# Nanobody variants against a ribonuclease P protein

The target was the ribonuclease P protein component from Leptotrichiaceae.

Target sequence: MEKLRKSKEFNRVYNKGKKLSGKYILIFEYNAKSQRLGFVASKKTGNSVYRSRAKRLLREAARLNIDLFRLDKEYVLVAKSIFKDKMKEIKYQDIEQDLKNIFKRKKNI

Starting nanobody, numbered sequentially along the chain: QLQLVESGGGLVQAGGSMRLSCAASRNVDFPFMGWHRQAPGKQRELVAKIINGKITYADSVKGRFTISRDNTKNTVYLQMNSLKVEDTAVYYCAATSSDSFYGYWGQGTQVTVSS

The two are predicted to dock like this:
């Protein structure tokens, strides 16, 4: 099954990865030979339209800020359930800022 | 099955110039493309990168090396001028595509600068 194979690709990051939490985004990260980013929005974020928008916002934030992500790590970015309650109010800038804040806190600066 | 193919390495005299090329085998968006190098006995280090059009250089190569990109060919170049013996290393192309967000490394190309 296509979804099962994709789950196996990120299984190590989910199970063994370091968890970094923000207001809108949950990030799992794990050491790897090559960079890889995955994007997840569960049913907790809403219907299929809401999930698609959440994933699109995460992907765009990551694309424009790819330098935050190390080349020797795999990441999974998860849209948090707050998306269900706040989907109409959430703007790209909120997601981008949350992403930046998560990595800023990781460095303790 | 994306591959990065490097070319242009070899032997050059100190003070000379050399141009490296790295072509991606698929025409996709690359928010990150860049060059790293590894000298014998040292860790791999950044040389130059292009992140969404913004260029960054390692301090050791500023003013001597120029990174550029041809988006129509998904090719990144490294023009190396005023080469020094300490620039001797294996040079690796690196890139991340936005369609899969998977990072790729080339096989590396040897650059040797003789005095």

Every structure here was predicted, and every verdict on binding was computed from those structures rather than measured.

## CDR3 and CDR1 near target Arg63

Under S98W, the binder's predicted affinity fell sharply below that of the starting design, which served as the reference. Ser98 in CDR3 had rested against target Arg63 and made a backbone hydrogen bond to target Arg59. With tryptophan, the binder could not be placed reliably, perhaps because the large ring crowded the helix carrying those arginines.

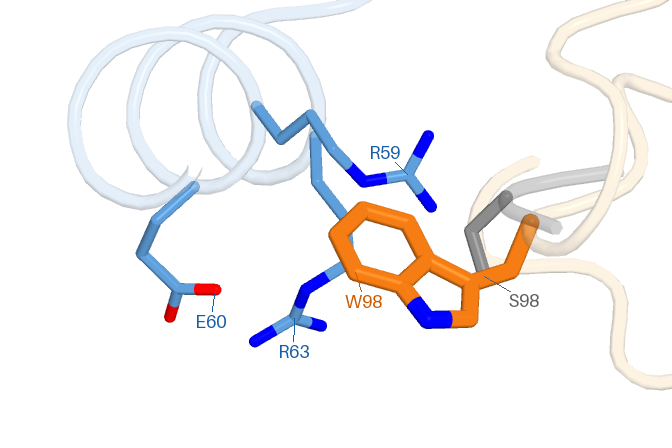
S98W beside target Arg59, Glu60 and Arg63, with the old side chain in gray, the new one in orange and target residues in blue. Throughout, dashed lines are the polar contacts of just the one model drawn; the text goes by what most predictions agree on, which may be fewer bonds.

The next swap was D29Y, and its effect was a much looser predicted hold on the target. Asp29 in CDR1 had only grazed target Arg63, yet the variant had no dependable binding geometry. So slight a contact does not explain the loss, although aspartate's negative charge may have helped attract the arginine.

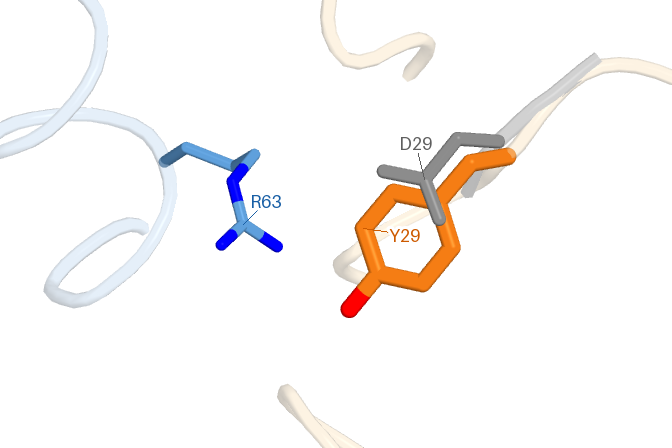
D29Y laid onto the reference pose, with target Arg63.

## The target loops at Leu71 and Gln35

The F32Y variant was predicted to bind better and became the reference. Phe32 in CDR1 had lain against target Leu71, and tyrosine did the same. The contacts did not explain the gain, though an added hydroxyl can make a partly exposed ring more compatible with water while preserving its packing.

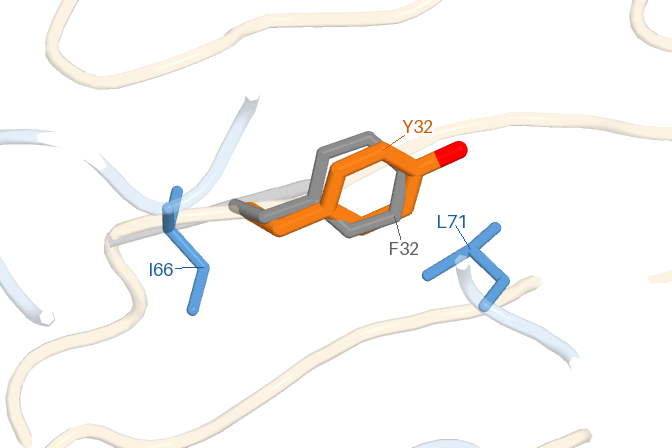
F32Y with target Ile66 and Leu71.

When the binder took on G103H, the result was a large loss of predicted binding. Gly103 in CDR3 had formed a backbone-to-backbone hydrogen bond with target Gln35, whereas the histidine variant found no convincing placement. Having no side chain probably allowed glycine the close approach or backbone shape that this bond required.

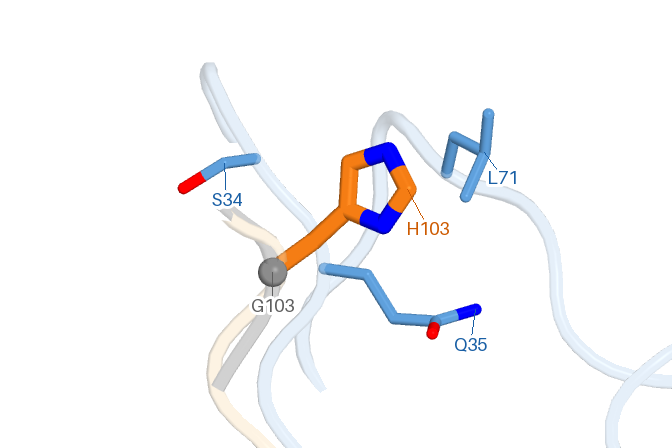
G103H laid onto the reference pose, with target Ser34, Gln35 and Leu71.

## CDR1 and CDR2 around target Ile66

With P31S in the binder, the modelled complex was about as stable as before, and the swap was not kept. Pro31 in CDR1 had nestled against target Arg63 and Ile66, which serine only brushed. Binder Ser98 also lost its hydrogen bond to target Arg59 and its packing against Arg63, suggesting that these contacts were dispensable in this setting.

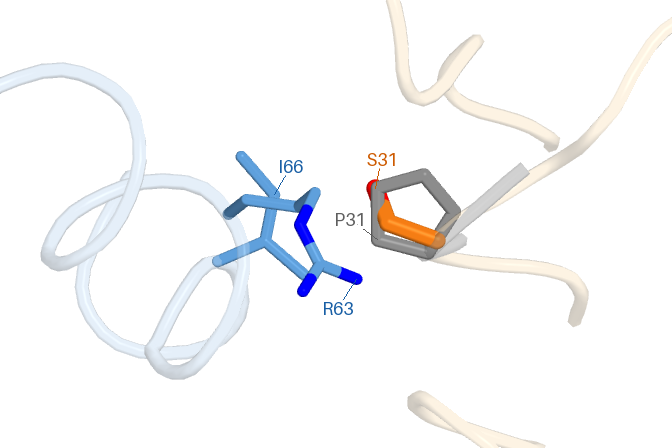
P31S with target Arg63 and Ile66.

Taken together, D29Y and I51G strongly disfavored predicted binding. Binder Asp29 had skimmed target Arg63, and Ile51 in CDR2 had covered target Ile66 and Asp67. The variant yielded no trustworthy complex. Glycine would remove that side-chain packing, but D29Y had already been very damaging alone, so the effect of I51G could not be separated.

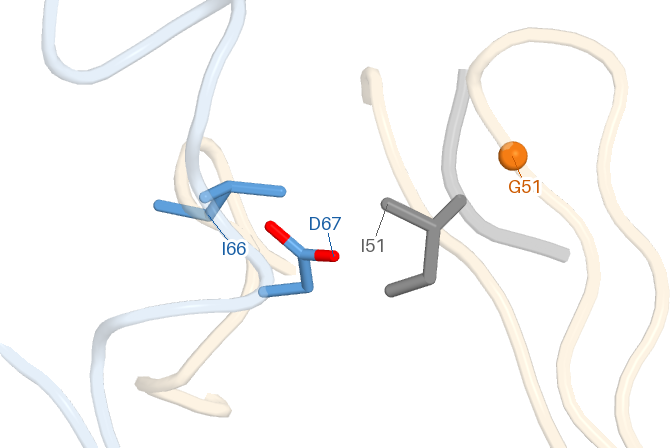
I51G in the variant laid onto the reference pose, with target Ile66 and Asp67.

## The target's helical face and neighboring strand

Under F101L, computed affinity dropped steeply. Phe101 in CDR3 had bridged target Leu37 and Phe39 on the strand and Arg59, Ala62, Arg63 and Ile66 on the helical face, while its backbone hydrogen-bonded to that of Leu37. Leucine left the binder's position uncertain. Although hydrophobic, it probably could not fill this space as the broad, flat ring did.

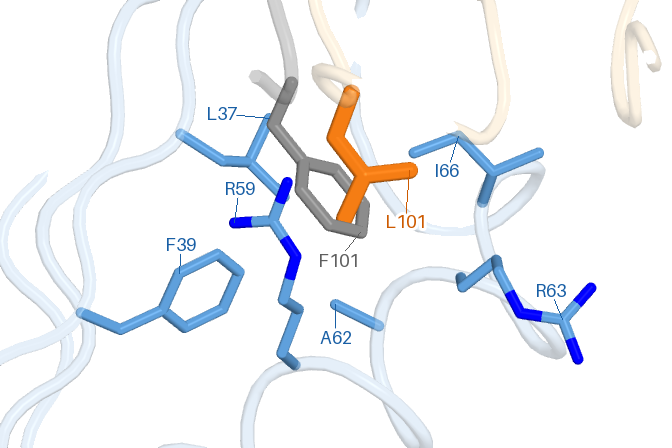
F101L among target Leu37, Phe39, Arg59, Ala62, Arg63 and Ile66.

The effect of P31W was a far looser modelled grip. The compact binder proline had fitted against target Arg63 and Ile66, but no reliable arrangement emerged with tryptophan. Since serine had been tolerated, excess bulk was a likelier cause than the loss of proline's rigidity.

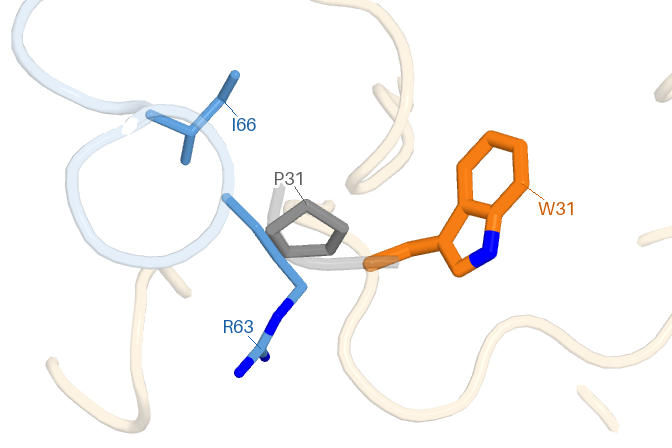
P31W laid onto the reference pose, with target Arg63 and Ile66.

As for the F101V variant, it was predicted to bind much worse. Where binder Phe101 had spanned the target's strand and helix, valine gave no credible docking. Its short, branched side chain presumably reached even less of that surface than leucine could.

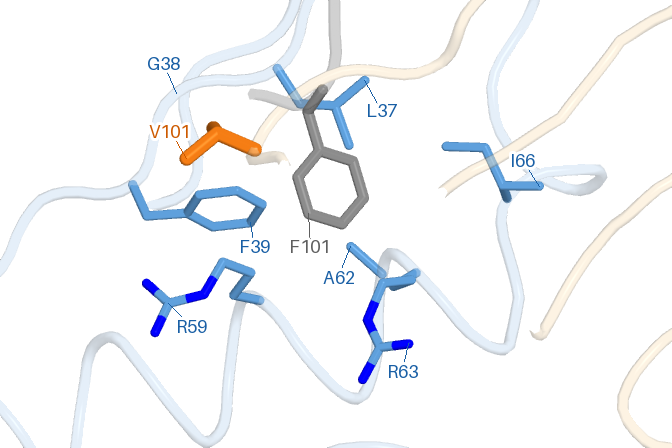
F101V among target Leu37, Gly38, Phe39, Arg59, Ala62, Arg63 and Ile66.

Giving the binder N52R resulted in a severe loss of computed binding. Asn52 in CDR2 had hydrogen-bonded to the backbone of target Arg63, and the variant had no well-defined position on the target. Arginine was probably too long to reproduce that bond, and it would also bring positive charge toward an arginine-rich helix.

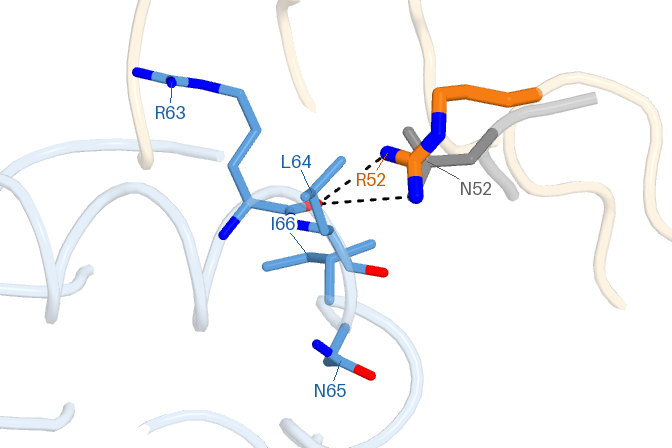
N52R with target Arg63, Leu64, Asn65 and Ile66.

Once the binder acquired P31F, the predicted complex was far less stable. The fit of binder Pro31 against target Arg63 and Ile66 gave way to an uncertain placement. This echoed the tryptophan result and supported the inference that the position had little room for an aromatic ring.

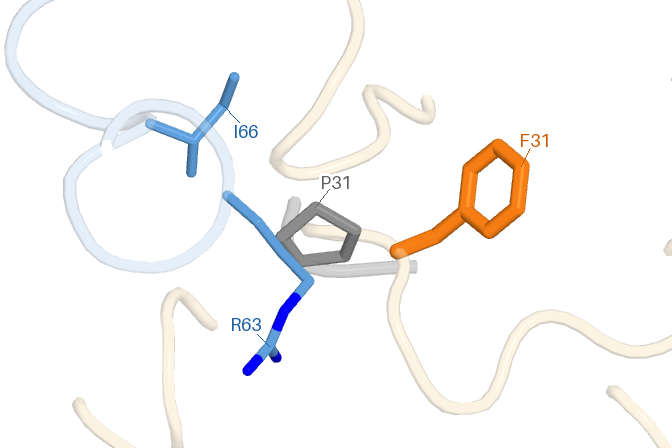
P31F laid onto the reference pose, with target Arg63 and Ile66.

Taken on its own, F101H weighed heavily against binding in the prediction. The extensive packing of binder Phe101 was replaced by no dependable binding mode. Histidine retains a flat ring but is smaller and more polar, likely a poor match for target Leu37, Phe39 and Ala62.

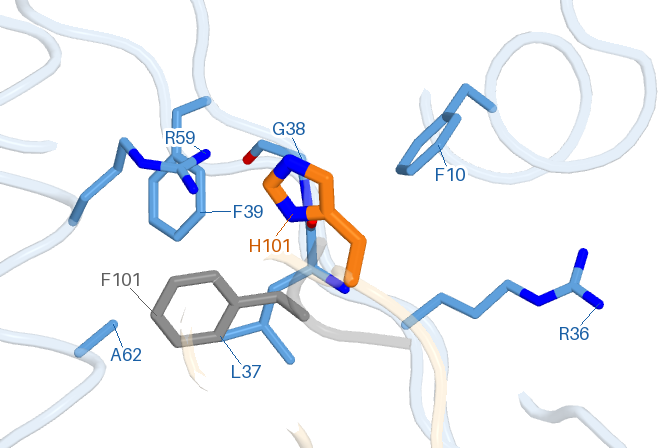
F101H laid onto the reference pose, with target Phe10, Arg36, Leu37, Gly38, Phe39, Arg59 and Ala62.

Under P31S and F101L together, predicted affinity moved downward. Binder Leu101 kept the backbone bond to target Leu37 and packed against Leu37, Phe39 and Arg63, but no longer against Arg59, Ala62 or Ile66. Binder Ser31 scarcely met target Arg63 and Ile66. Target Arg63 also lost its backbone bond with binder Asn52 and its packing with binder Ser98. The thinner interface was consistent with a decline, but the contacts did not explain why the pair suffered less than F101L alone.

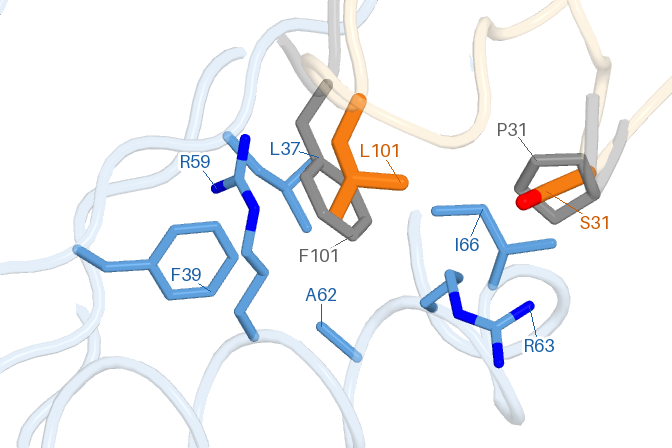
F101L and P31S with target Leu37, Phe39, Arg59, Ala62, Arg63 and Ile66.

## CDR2 at target Asp67

The next swap was I51V, and the predicted hold became much tighter. It joined F32Y in the reference. Binder Ile51 had pressed against target Ile66 and Asp67, while valine kept only the Asp67 contact. Next to it, binder Asn52 gained a hydrogen bond to the backbone of target Leu64. Trimming the side chain by one carbon may have let CDR2 settle into a better position for that bond.

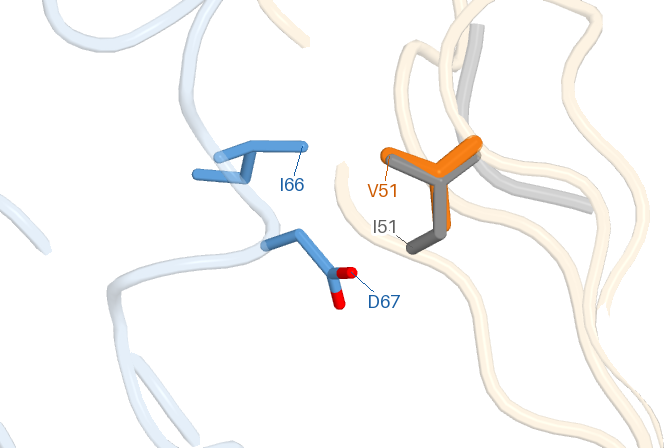
I51V with target Ile66 and Asp67.

## CDR3 along the target's arginines

The S98Y variant was expected to bind worse than this reference and was set aside. Binder Ser98 now simply leaned on target Arg63. Tyrosine kept that contact and made a backbone hydrogen bond to target Arg59, but binder Pro31 lost its packing against target Ile66. Together with S98W, this suggested that a large ring here disturbed the surrounding fit, at a cost that an added bond did not repay.

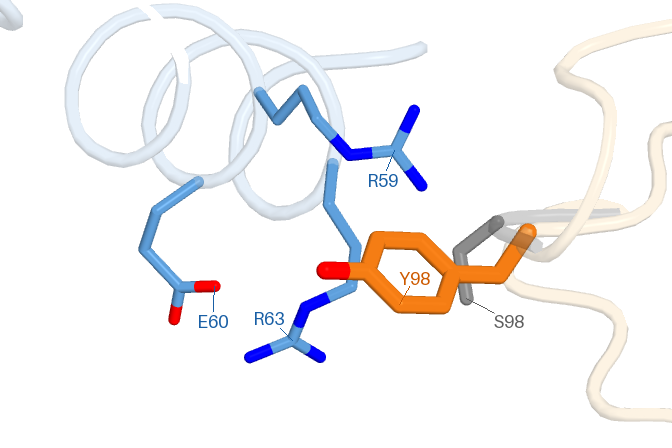
S98Y with target Arg59, Glu60 and Arg63.

When the binder took on S100D and Y102R, predicted binding improved, and both swaps were carried forward. Binder Asp100, like the serine before it, made only glancing contact with target Leu37. Binder Arg102 lay against target Arg36 as tyrosine had, now bringing like charges close, and binder Phe101 lost its packing against target Ile66. These contacts did not account for the gain. Aspartate may have suited the generally basic target, and arginines can stack despite their charge, but neither swap was tested alone.

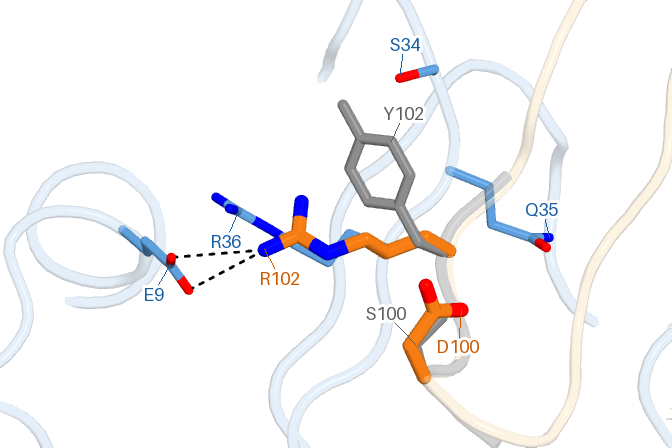
Y102R and S100D with target Glu9, Ser34, Gln35 and Arg36.

## The interface as a whole

The best design combined F32Y, I51V, S100D and Y102R. It was predicted to bind far better than the starting nanobody, and its interface was modelled with confidence.

Final sequence: QLQLVESGGGLVQAGGSMRLSCAASRNVDFPYMGWHRQAPGKQRELVAKIVNGKITYADSVKGRFTISRDNTKNTVYLQMNSLKVEDTAVYYCAATSSDDFRGYWGQGTQVTVSS

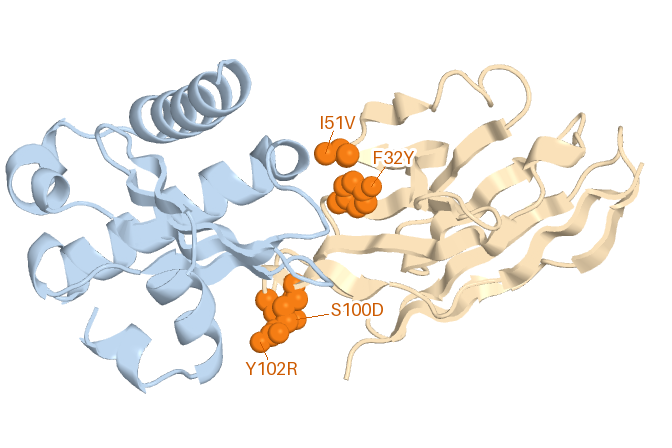
The whole final complex, with the target in pale blue, the binder in pale orange and the side chains that differ from the start as orange spheres.

The predictions favored a CDR3 anchored by phenylalanine at binder position 101, between the target's Leu37 and Phe39 and the helix bearing Arg59, Ala62 and Arg63. Leucine, valine and histidine were all poor substitutes. Alongside it, binder Gly103 and Thr96 hydrogen-bonded to target Gln35, with glycine strongly preferred over histidine at 103.

In CDR2, the models favored valine at 51 and a short, polar asparagine at 52 that could bond to the target backbone at Arg63 and Leu64. Binder Lys49 formed a salt bridge with target Asp67, and binder Tyr32, His36 and Trp105 gathered around target Leu71. Of these last positions only 32 was varied, and tyrosine outdid phenylalanine. Binder Asp100 and Arg102 were supported only as a pair.

Near target Arg63, the predictions favored compact binder side chains: aspartate at 29, proline or serine at 31, and serine at 98. They argued against bulky aromatics at any of those positions, and against arginine at 52.